# Side-chain replacements in a minibinder against a VapC family toxin

A tryptophan on one of the target's helices, flanked by a tyrosine and aliphatic side chains, is the landmark of this site. The target is a VapC family toxin from a type II toxin-antitoxin system of Myxococcales, and the binder is a 64-residue, two-helix miniprotein. All structures and outcomes here come from computation, not experiment.

Target sequence: MRLLLDTCALLWFVDDADQLSATARQQLADGDNEVFVSVASYWEIVIKYHKGRLELPCEPDEWFSAAVAEDALLDVEAPDITALHRLGSPGEHKDPFDRLLIATASRLDLAIVTSDVRFAPYGVKVVW

Starting binder: RRRRRITREELRELVVEIGEQMEEQYVELKKRRPDYKDNPELEEWLEILEEFIEDFLEFLRILQ

The predicted pose of the binder on its target:
């Protein structure tokens, strides 16, 4: 299965946090699965860290490069933000980073690993 | 398994390149804005995206 971590799931995965569901943990540990991370999550982390809204044990670029090092693939293509209006956005989910992740998942046919139920209305497969 | 890693320098270069591509896409989306005038959800999305782009551009200035 091809999986895209949302930003919170990425943070919890790296931290081995209890907030990561048993299903998500099992799917991410499965060697038959490909795990993807988006640059959108890197941007979210950097901006929040710089604004003092996210604590990390090191600089964001060091943290993120280490986090994606062994078993994750970084999606290097910019999300197609011009296509987001065609998804029929319900308006309940206003986070631009989450919408960029949805666009990436739709483009690459990825399932999103997220605890946020608001992803499902966009028609992307959710794993939690 | 795979030994492919992204270096910190490669990550910075990629983030800048993607940010420039997203800014270009945002400019194109604004040109289409008259086609979306009767869609308040899209108008709200454009405002959110504009704020996101402004935050990203400020971040790039700080990195330099």
């Amino acid at each position: 299965m091809r999986l895209l971590l949302d930003t919170c799931a990425l943070l919890w995965f790296v931290d081995d946090a209890d907030q990561l569901s048993a299903t998500a943990r099992q799917q991410l540990a499965d060697g038959d699965n490909e795990v993807f991370v988006s640059v959108a999550s890197y941007w979210e982390i950097v901006i929040k860290y710089h604004k003092g809204r996210l604590e990390l044990p090191c600089e964001p670029d060091e943290w993120f490069s280490a986090a994606v090092a062994e078993d994750a693939l970084l999606d290097v293509e910019a999300p197609d933000i011009t296509a987001l209006h065609r998804l029929g956005s319900p308006g309940e989910h206003k986070d631009p980073f989450d919408r960029l992740l949805i666009a990436t998942a739709s483009r690459l046919d990825l399932a999103i690993v997220t605890s946020d139920v608001r992803f499902a209305p966009y028609g992307v497969k959710v794993v939690w | 398994r795979r030994r492919r890693r992204i270096t910190r320098e490669e990550l910075r270069e990629l983030v800048v390149e993607i940010g420039e591509q997203m800014e270009e896409q945002y400019v194109e989306l604004k040109k289409r804005r008259p086609d979306y005038k009767d869609n308040p959800e899209l108008e709200e999305w454009l405002e959110i995206l504009e704020e996101f782009i402004e935050d990203f551009l400020e971040f790039l200035r700080i990195l330099q």

Binder helix 1 initially runs past target Y42, V39 and I81, while helix 2 meets target W43, P96 and F97. Each step is compared with the parent sequence, meaning the best design so far. Replaced residues always belong to the binder.

## Step 1: I18->S

I18, in helix 1, rests against target V39 and A78. With serine there, predicted binding is essentially unchanged, and the parent sequence stays. S18 still reaches target V39 but loses A78, suggesting that this pose depends little on the isoleucine.

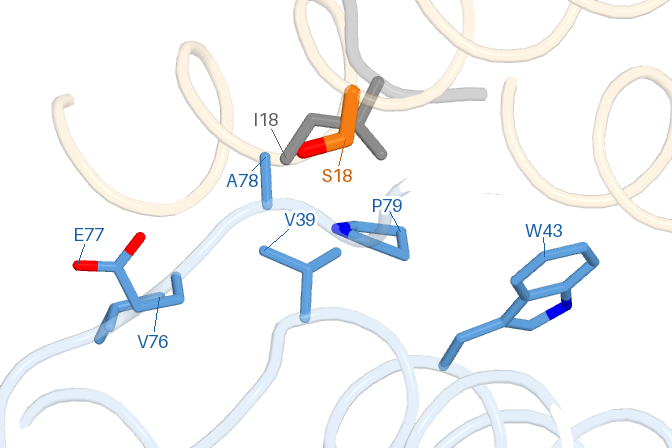
I18->S near target V39, W43 and A78, with the old side chain gray, the new one orange and target residues blue. Each close-up shows one of several predicted models, with close polar atoms joined by dashes; some don't hold up in repeat predictions, and the text doesn't count them.

## Step 2: R2->L and Y36->W

Binder R2 and Y36 are loop residues with no persistent target contact. The pair of replacements is predicted to be tolerated, without benefit, and is not kept. L2 meets target F36 and D75, while W36 stays off the interface. Binder L14 loses target V39, which may offset the gain.

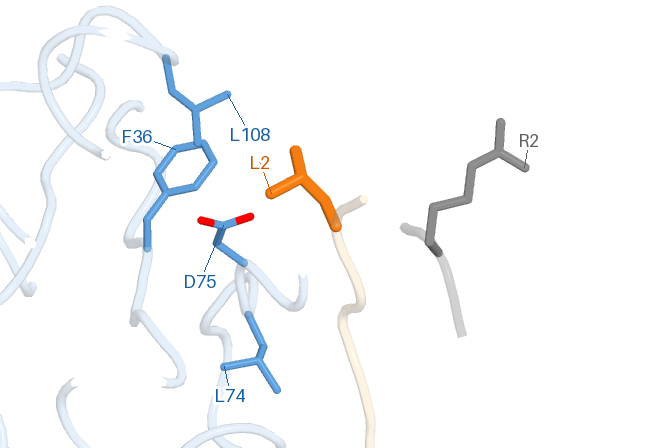
R2->L near target F36 and D75, with the old binder overlaid on the new pose.

## Step 3: V15->I

V15, in helix 1, lies against target Y42. Isoleucine comes out level in the prediction, so valine remains. I15 touches the same tyrosine, and its extra carbon apparently adds little.

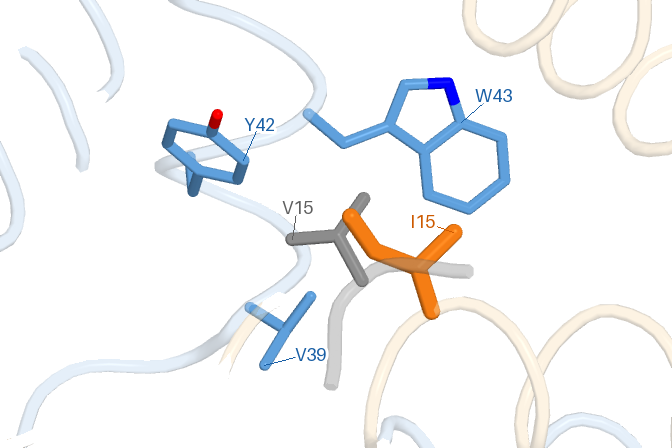
V15->I beside target V39, Y42 and W43.

## Step 4: E44->R

E44, in helix 2, only grazes target K94. Reversing its charge leaves the modelled interface about as good as before, and the parent sequence stands. R44 finds no lasting partner, consistent with a peripheral position in this pose.

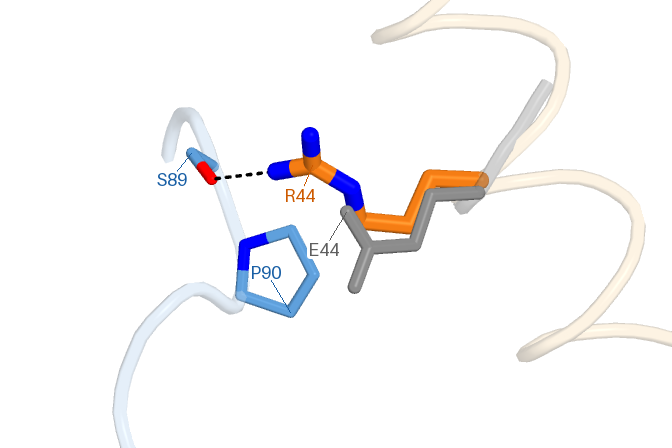
E44->R near target S89 and P90, with the old binder overlaid on the new pose.

## Step 5: I48->V and I62->V

In helix 2, I48 brushes target K94 and P96, and I62 leans on target H50. The shortened variant performs like its parent in silico and is set aside. V48 settles against target P96 while V62 loses contact, so small effects may cancel.

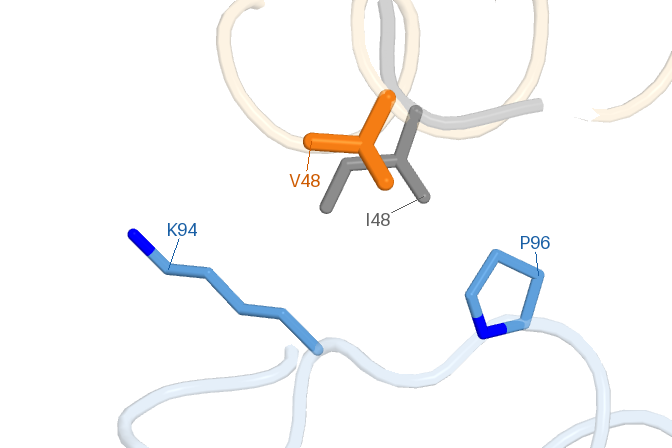
I48->V beside target K94 and P96.

## Step 6: L11->R, E41->P and F56->R

L11, in helix 1, sits against target Y42, D61 and F64. In helix 2, E41 skims target S89 and F56 contacts target W43. The combination is predicted to be severely damaging and is discarded. No reliable pose emerges. Charges placed against aromatic surfaces and a proline within a helix are all plausible causes, but they cannot be separated.

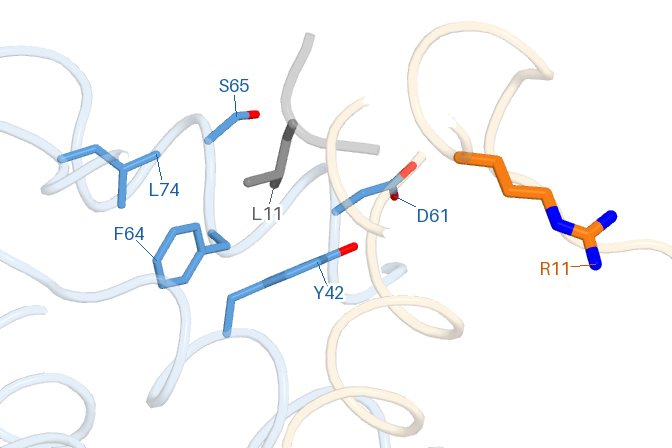
L11->R near target Y42, D61 and F64, with the variant overlaid on the earlier pose.

## Step 7: Y26->F

Y26, in helix 1, makes marginal contact with target I81. Removing its hydroxyl has no clear effect on predicted binding, and tyrosine is retained. F26 is equally marginal, so the hydroxyl probably contributes little.

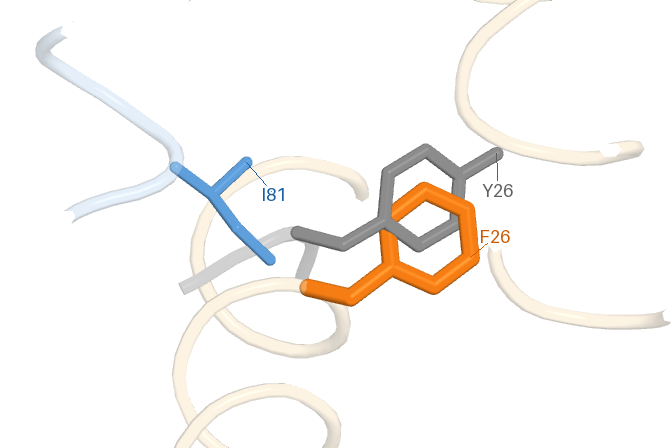
Y26->F near target I81.

## Step 8: M22->A, L29->W and F52->L

In helix 1, M22 contacts target W43 and I81, and L29 just reaches target T82. F52, in helix 2, lies among target W43, P96, F97 and L100. The variant comes out far ahead in the prediction and becomes the parent sequence.

The pose shifts. A22 only brushes target I81, W29 rests on target H85, and L52 keeps target W43 and P96. Binder E44 gains a hydrogen bond to target S89 and binder I48 meets target R99, although binder I18 leaves target V39. Less bulk near the target tryptophan may let the helices seat better, with W29 extending the interface, but no single replacement can be credited.

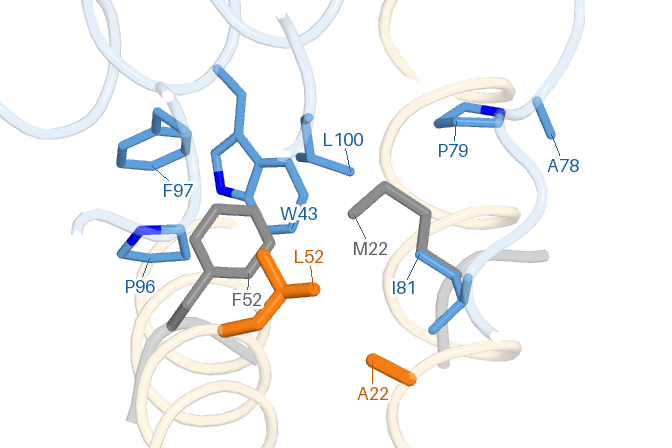
F52->L and M22->A among target W43, I81, P96, F97 and L100.

## Step 9: I6->P

I6, in the loop before helix 1, now has only a glancing contact with target V68. With proline, the modelled interface improves, and the replacement is carried forward. P6 packs properly against that valine. Its ring restricts the backbone and may hold the loop in a suitable shape.

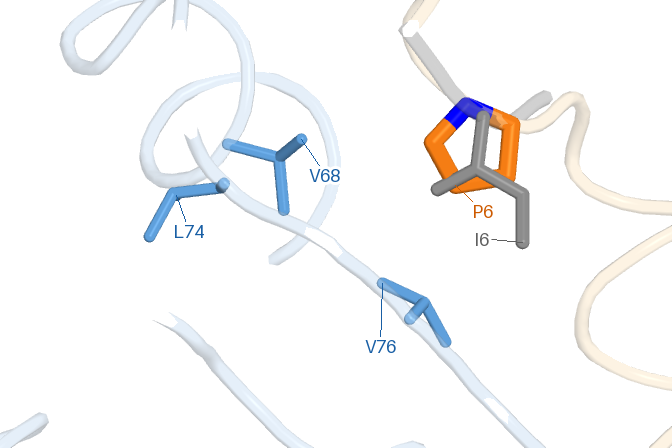
I6->P beside target V68, L74 and V76.

## Step 10: R8->T, I48->V and E51->D

R8, in helix 1, lies against target D61. In helix 2, I48 contacts target R99, and E51 grazes target K94 and P96. Predicted binding holds about steady, and none of the three is adopted. T8 and V48 keep their partners and D51 meets target P96, so shorter side chains seem adequate here.

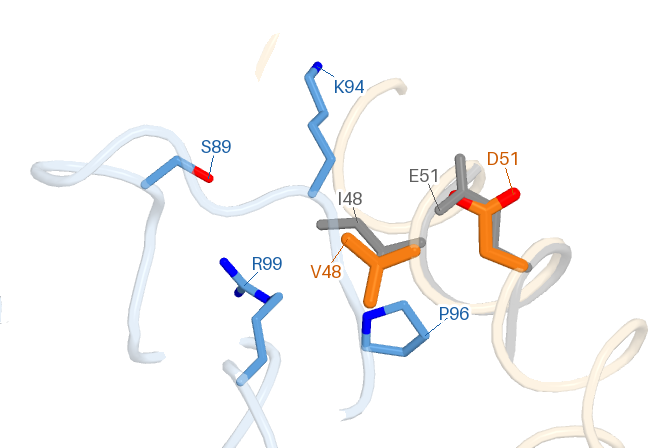
I48->V and E51->D near target K94, P96 and R99.

## Step 11: R12->M and L52->G

R12, in helix 1, forms a salt bridge with target D61, and L52 contacts target W43 and P96. The variant drastically underperforms in silico and is dropped. It has no dependable pose. Glycine removes a nonpolar contact and tends to destabilize helices, making it the likelier cause, since the salt bridge also disappears in steps 3 and 4 without evident cost. Neither replacement is tested alone.

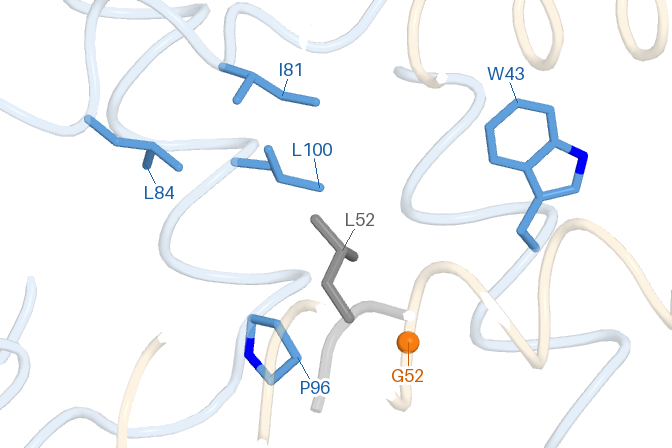
L52->G near target W43, P96 and L100.

## Step 12: L11->H, E47->L and F59->Y

L11 contacts target Y42 and F64. In helix 2, E47 forms a salt bridge with target K94, and F59 lies against target Y42, W43 and V46. Predicted binding is sharply reduced, leaving the parent sequence in place. The binder cannot be positioned with confidence. Polar groups at 11 and 59 may suit their hydrophobic surroundings poorly, and the lost charge pair could also matter.

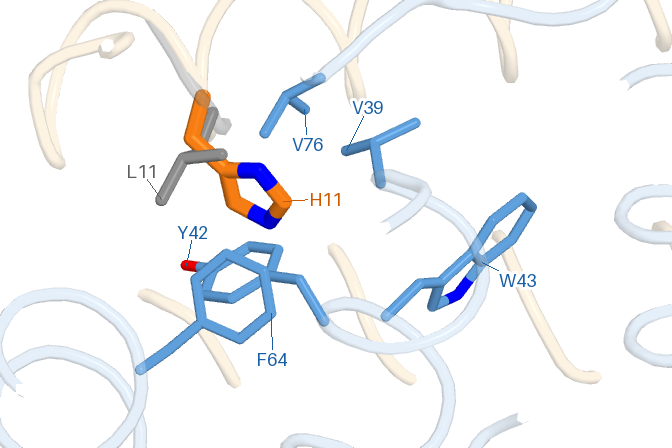
L11->H near target Y42, W43 and F64, with the variant overlaid on the earlier pose.

## Step 13: L14->A and A22->Y

In helix 1, L14 rests on target V39 and A22 skims target I81. This pair comes out behind in the prediction and is not retained. A14 still touches target V39. Y22 reaches target A78, P79 and L100 and hydrogen-bonds to the P79 backbone, but binder I18 loses target P79 and L100. The tyrosine may displace a better-fitting neighbour, though trimming L14 could also contribute.

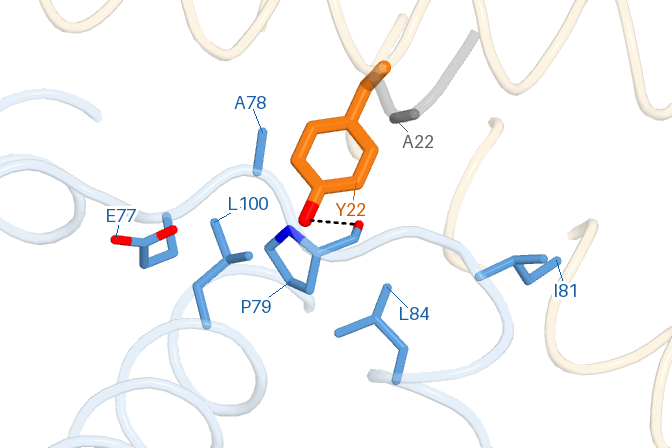
A22->Y beside target A78, P79 and L100.

## Step 14: R3->I and I18->W

R3, in the N-terminal loop, forms a salt bridge with target D75, and I18 now nestles among target W43, P79 and L100. The modelled interface deteriorates greatly, so both replacements are rejected. I3 makes a backbone hydrogen bond with target L74. W18 spreads over target V39, A40, W43 and V76 through P79, hydrogen-bonding to the E77 backbone. The pose shifts, with binder L14 losing target V39 and binder V15 losing target W43. The indole may be too large to let helix 1 seat, although the lost salt bridge is another candidate.

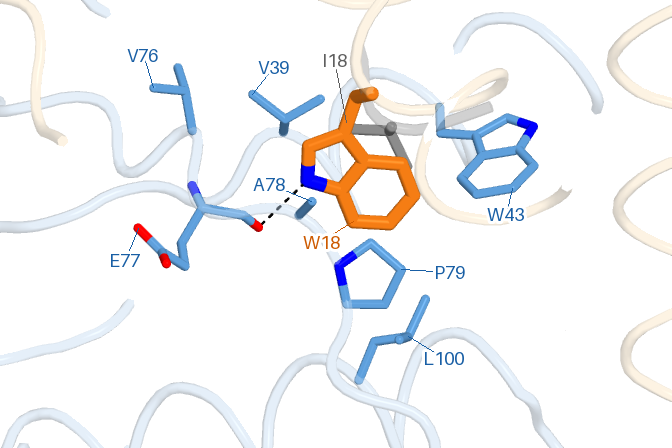
I18->W near target V39, W43, P79 and L100, with the old binder overlaid on the new pose.

## Step 15: R1->F and D55->L

R1, at the N-terminus, lightly touches target E34 and L73. D55, in helix 2, contacts target W43 and F97 and has a backbone hydrogen bond to that tryptophan. The pair is predicted to be advantageous and joins the parent sequence.

F1 lies against target F36, D75 and L108, while L55 keeps the aspartate's contacts and adds target P96. Binder R2 gains a backbone hydrogen bond with target L74, and binder E58 a salt bridge with target K51. Both replacements put nonpolar groups on largely nonpolar surfaces, a plausible explanation, though their individual shares are unknown.

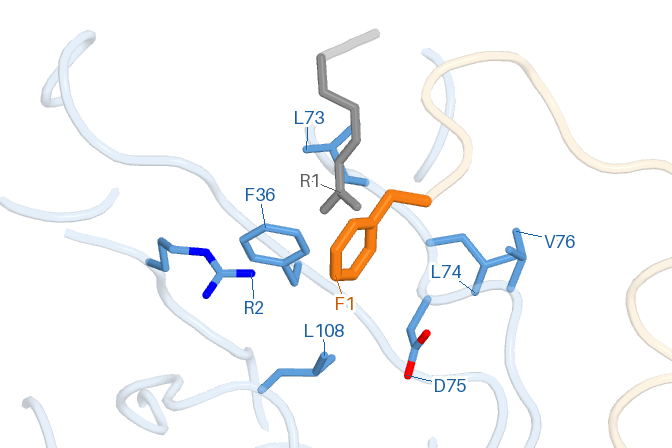
R1->F near target F36, D75 and L108, with the old binder overlaid on the new pose.

## Step 16: R4->Q, V15->F and E17->F

Loop residue R4 brushes target V68 and A69. In helix 1, V15 contacts target Y42 and W43, and E17 contacts target A78. The variant falls far behind in the prediction and is abandoned. Q4 has no stable contact, F17 stays on target A78, and F15 adds target V39. Binder R5 loses target A66 and A69, and binder P6 its backbone hydrogen bond to target S65. A ring at 15 may wedge this end of the binder away, but the other replacements could share responsibility.

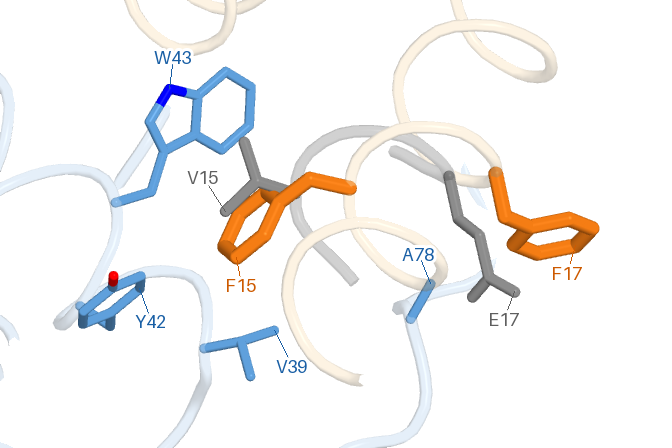
V15->F and E17->F beside target V39, Y42, W43 and A78.

## Step 17: L55->F and E58->R

In helix 2, L55 contacts target W43, P96 and F97, while E58 touches target I47 and pairs with target K51. Predicted binding is reduced, and the parent sequence is kept. F55 preserves the leucine's contacts and adds target I47, but R58 puts a positive charge near target K51. Repulsion is a likely contributor, and crowding by the ring cannot be excluded.

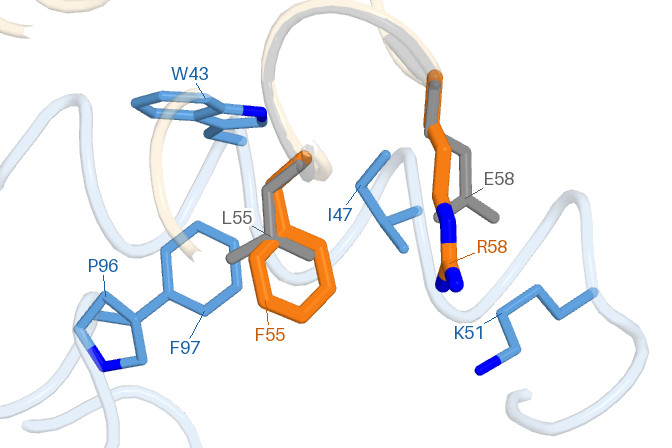
L55->F and E58->R among target W43, I47, K51, P96 and F97.

## The resulting design

The best design is that of step 15, carrying R1->F, I6->P, M22->A, L29->W, F52->L and D55->L. It far outperforms the starting binder in silico, with a confidently modelled interface.

Final binder: FRRRRPTREELRELVVEIGEQAEEQYVEWKKRRPDYKDNPELEEWLEILEELIELFLEFLRILQ

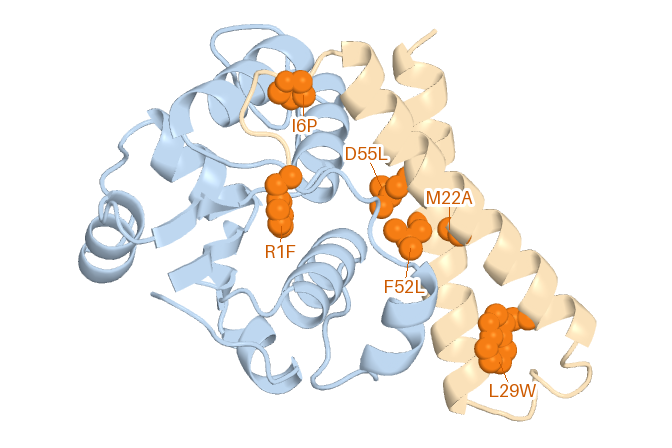
The whole final complex, with the target pale blue, the binder pale orange and side chains that differ from the start as orange spheres.

## What the predictions favor

The predictions favor a closely fitted hydrophobic face around target W43. Binder V15, I18, L52 and L55 supply moderate aliphatic side chains, F56 and F59 supply rings, and L11 covers target Y42 and F64. A small residue at binder position 22 accompanies the largest predicted gain.

At the edges, the favored designs have aromatic residues at binder positions 1 and 29, facing target F36 and H85 respectively, and proline at 6 against target V68. Binder E58 complements target K51, and binder R8 and R12 complement target D61, although those arginine salt bridges appear less critical.

The predictions argue against bulky rings at binder positions 15, 18 and 22, polar or charged groups at 11, 56 and 59, glycine at 52, proline within helix 2, and positive charge at 58. These cautions are inferences from combined replacements, and only the proline's benefit at 6 is isolated. Overall, extra contacts from a larger side chain appear less valuable than a fit that leaves its neighbours seated.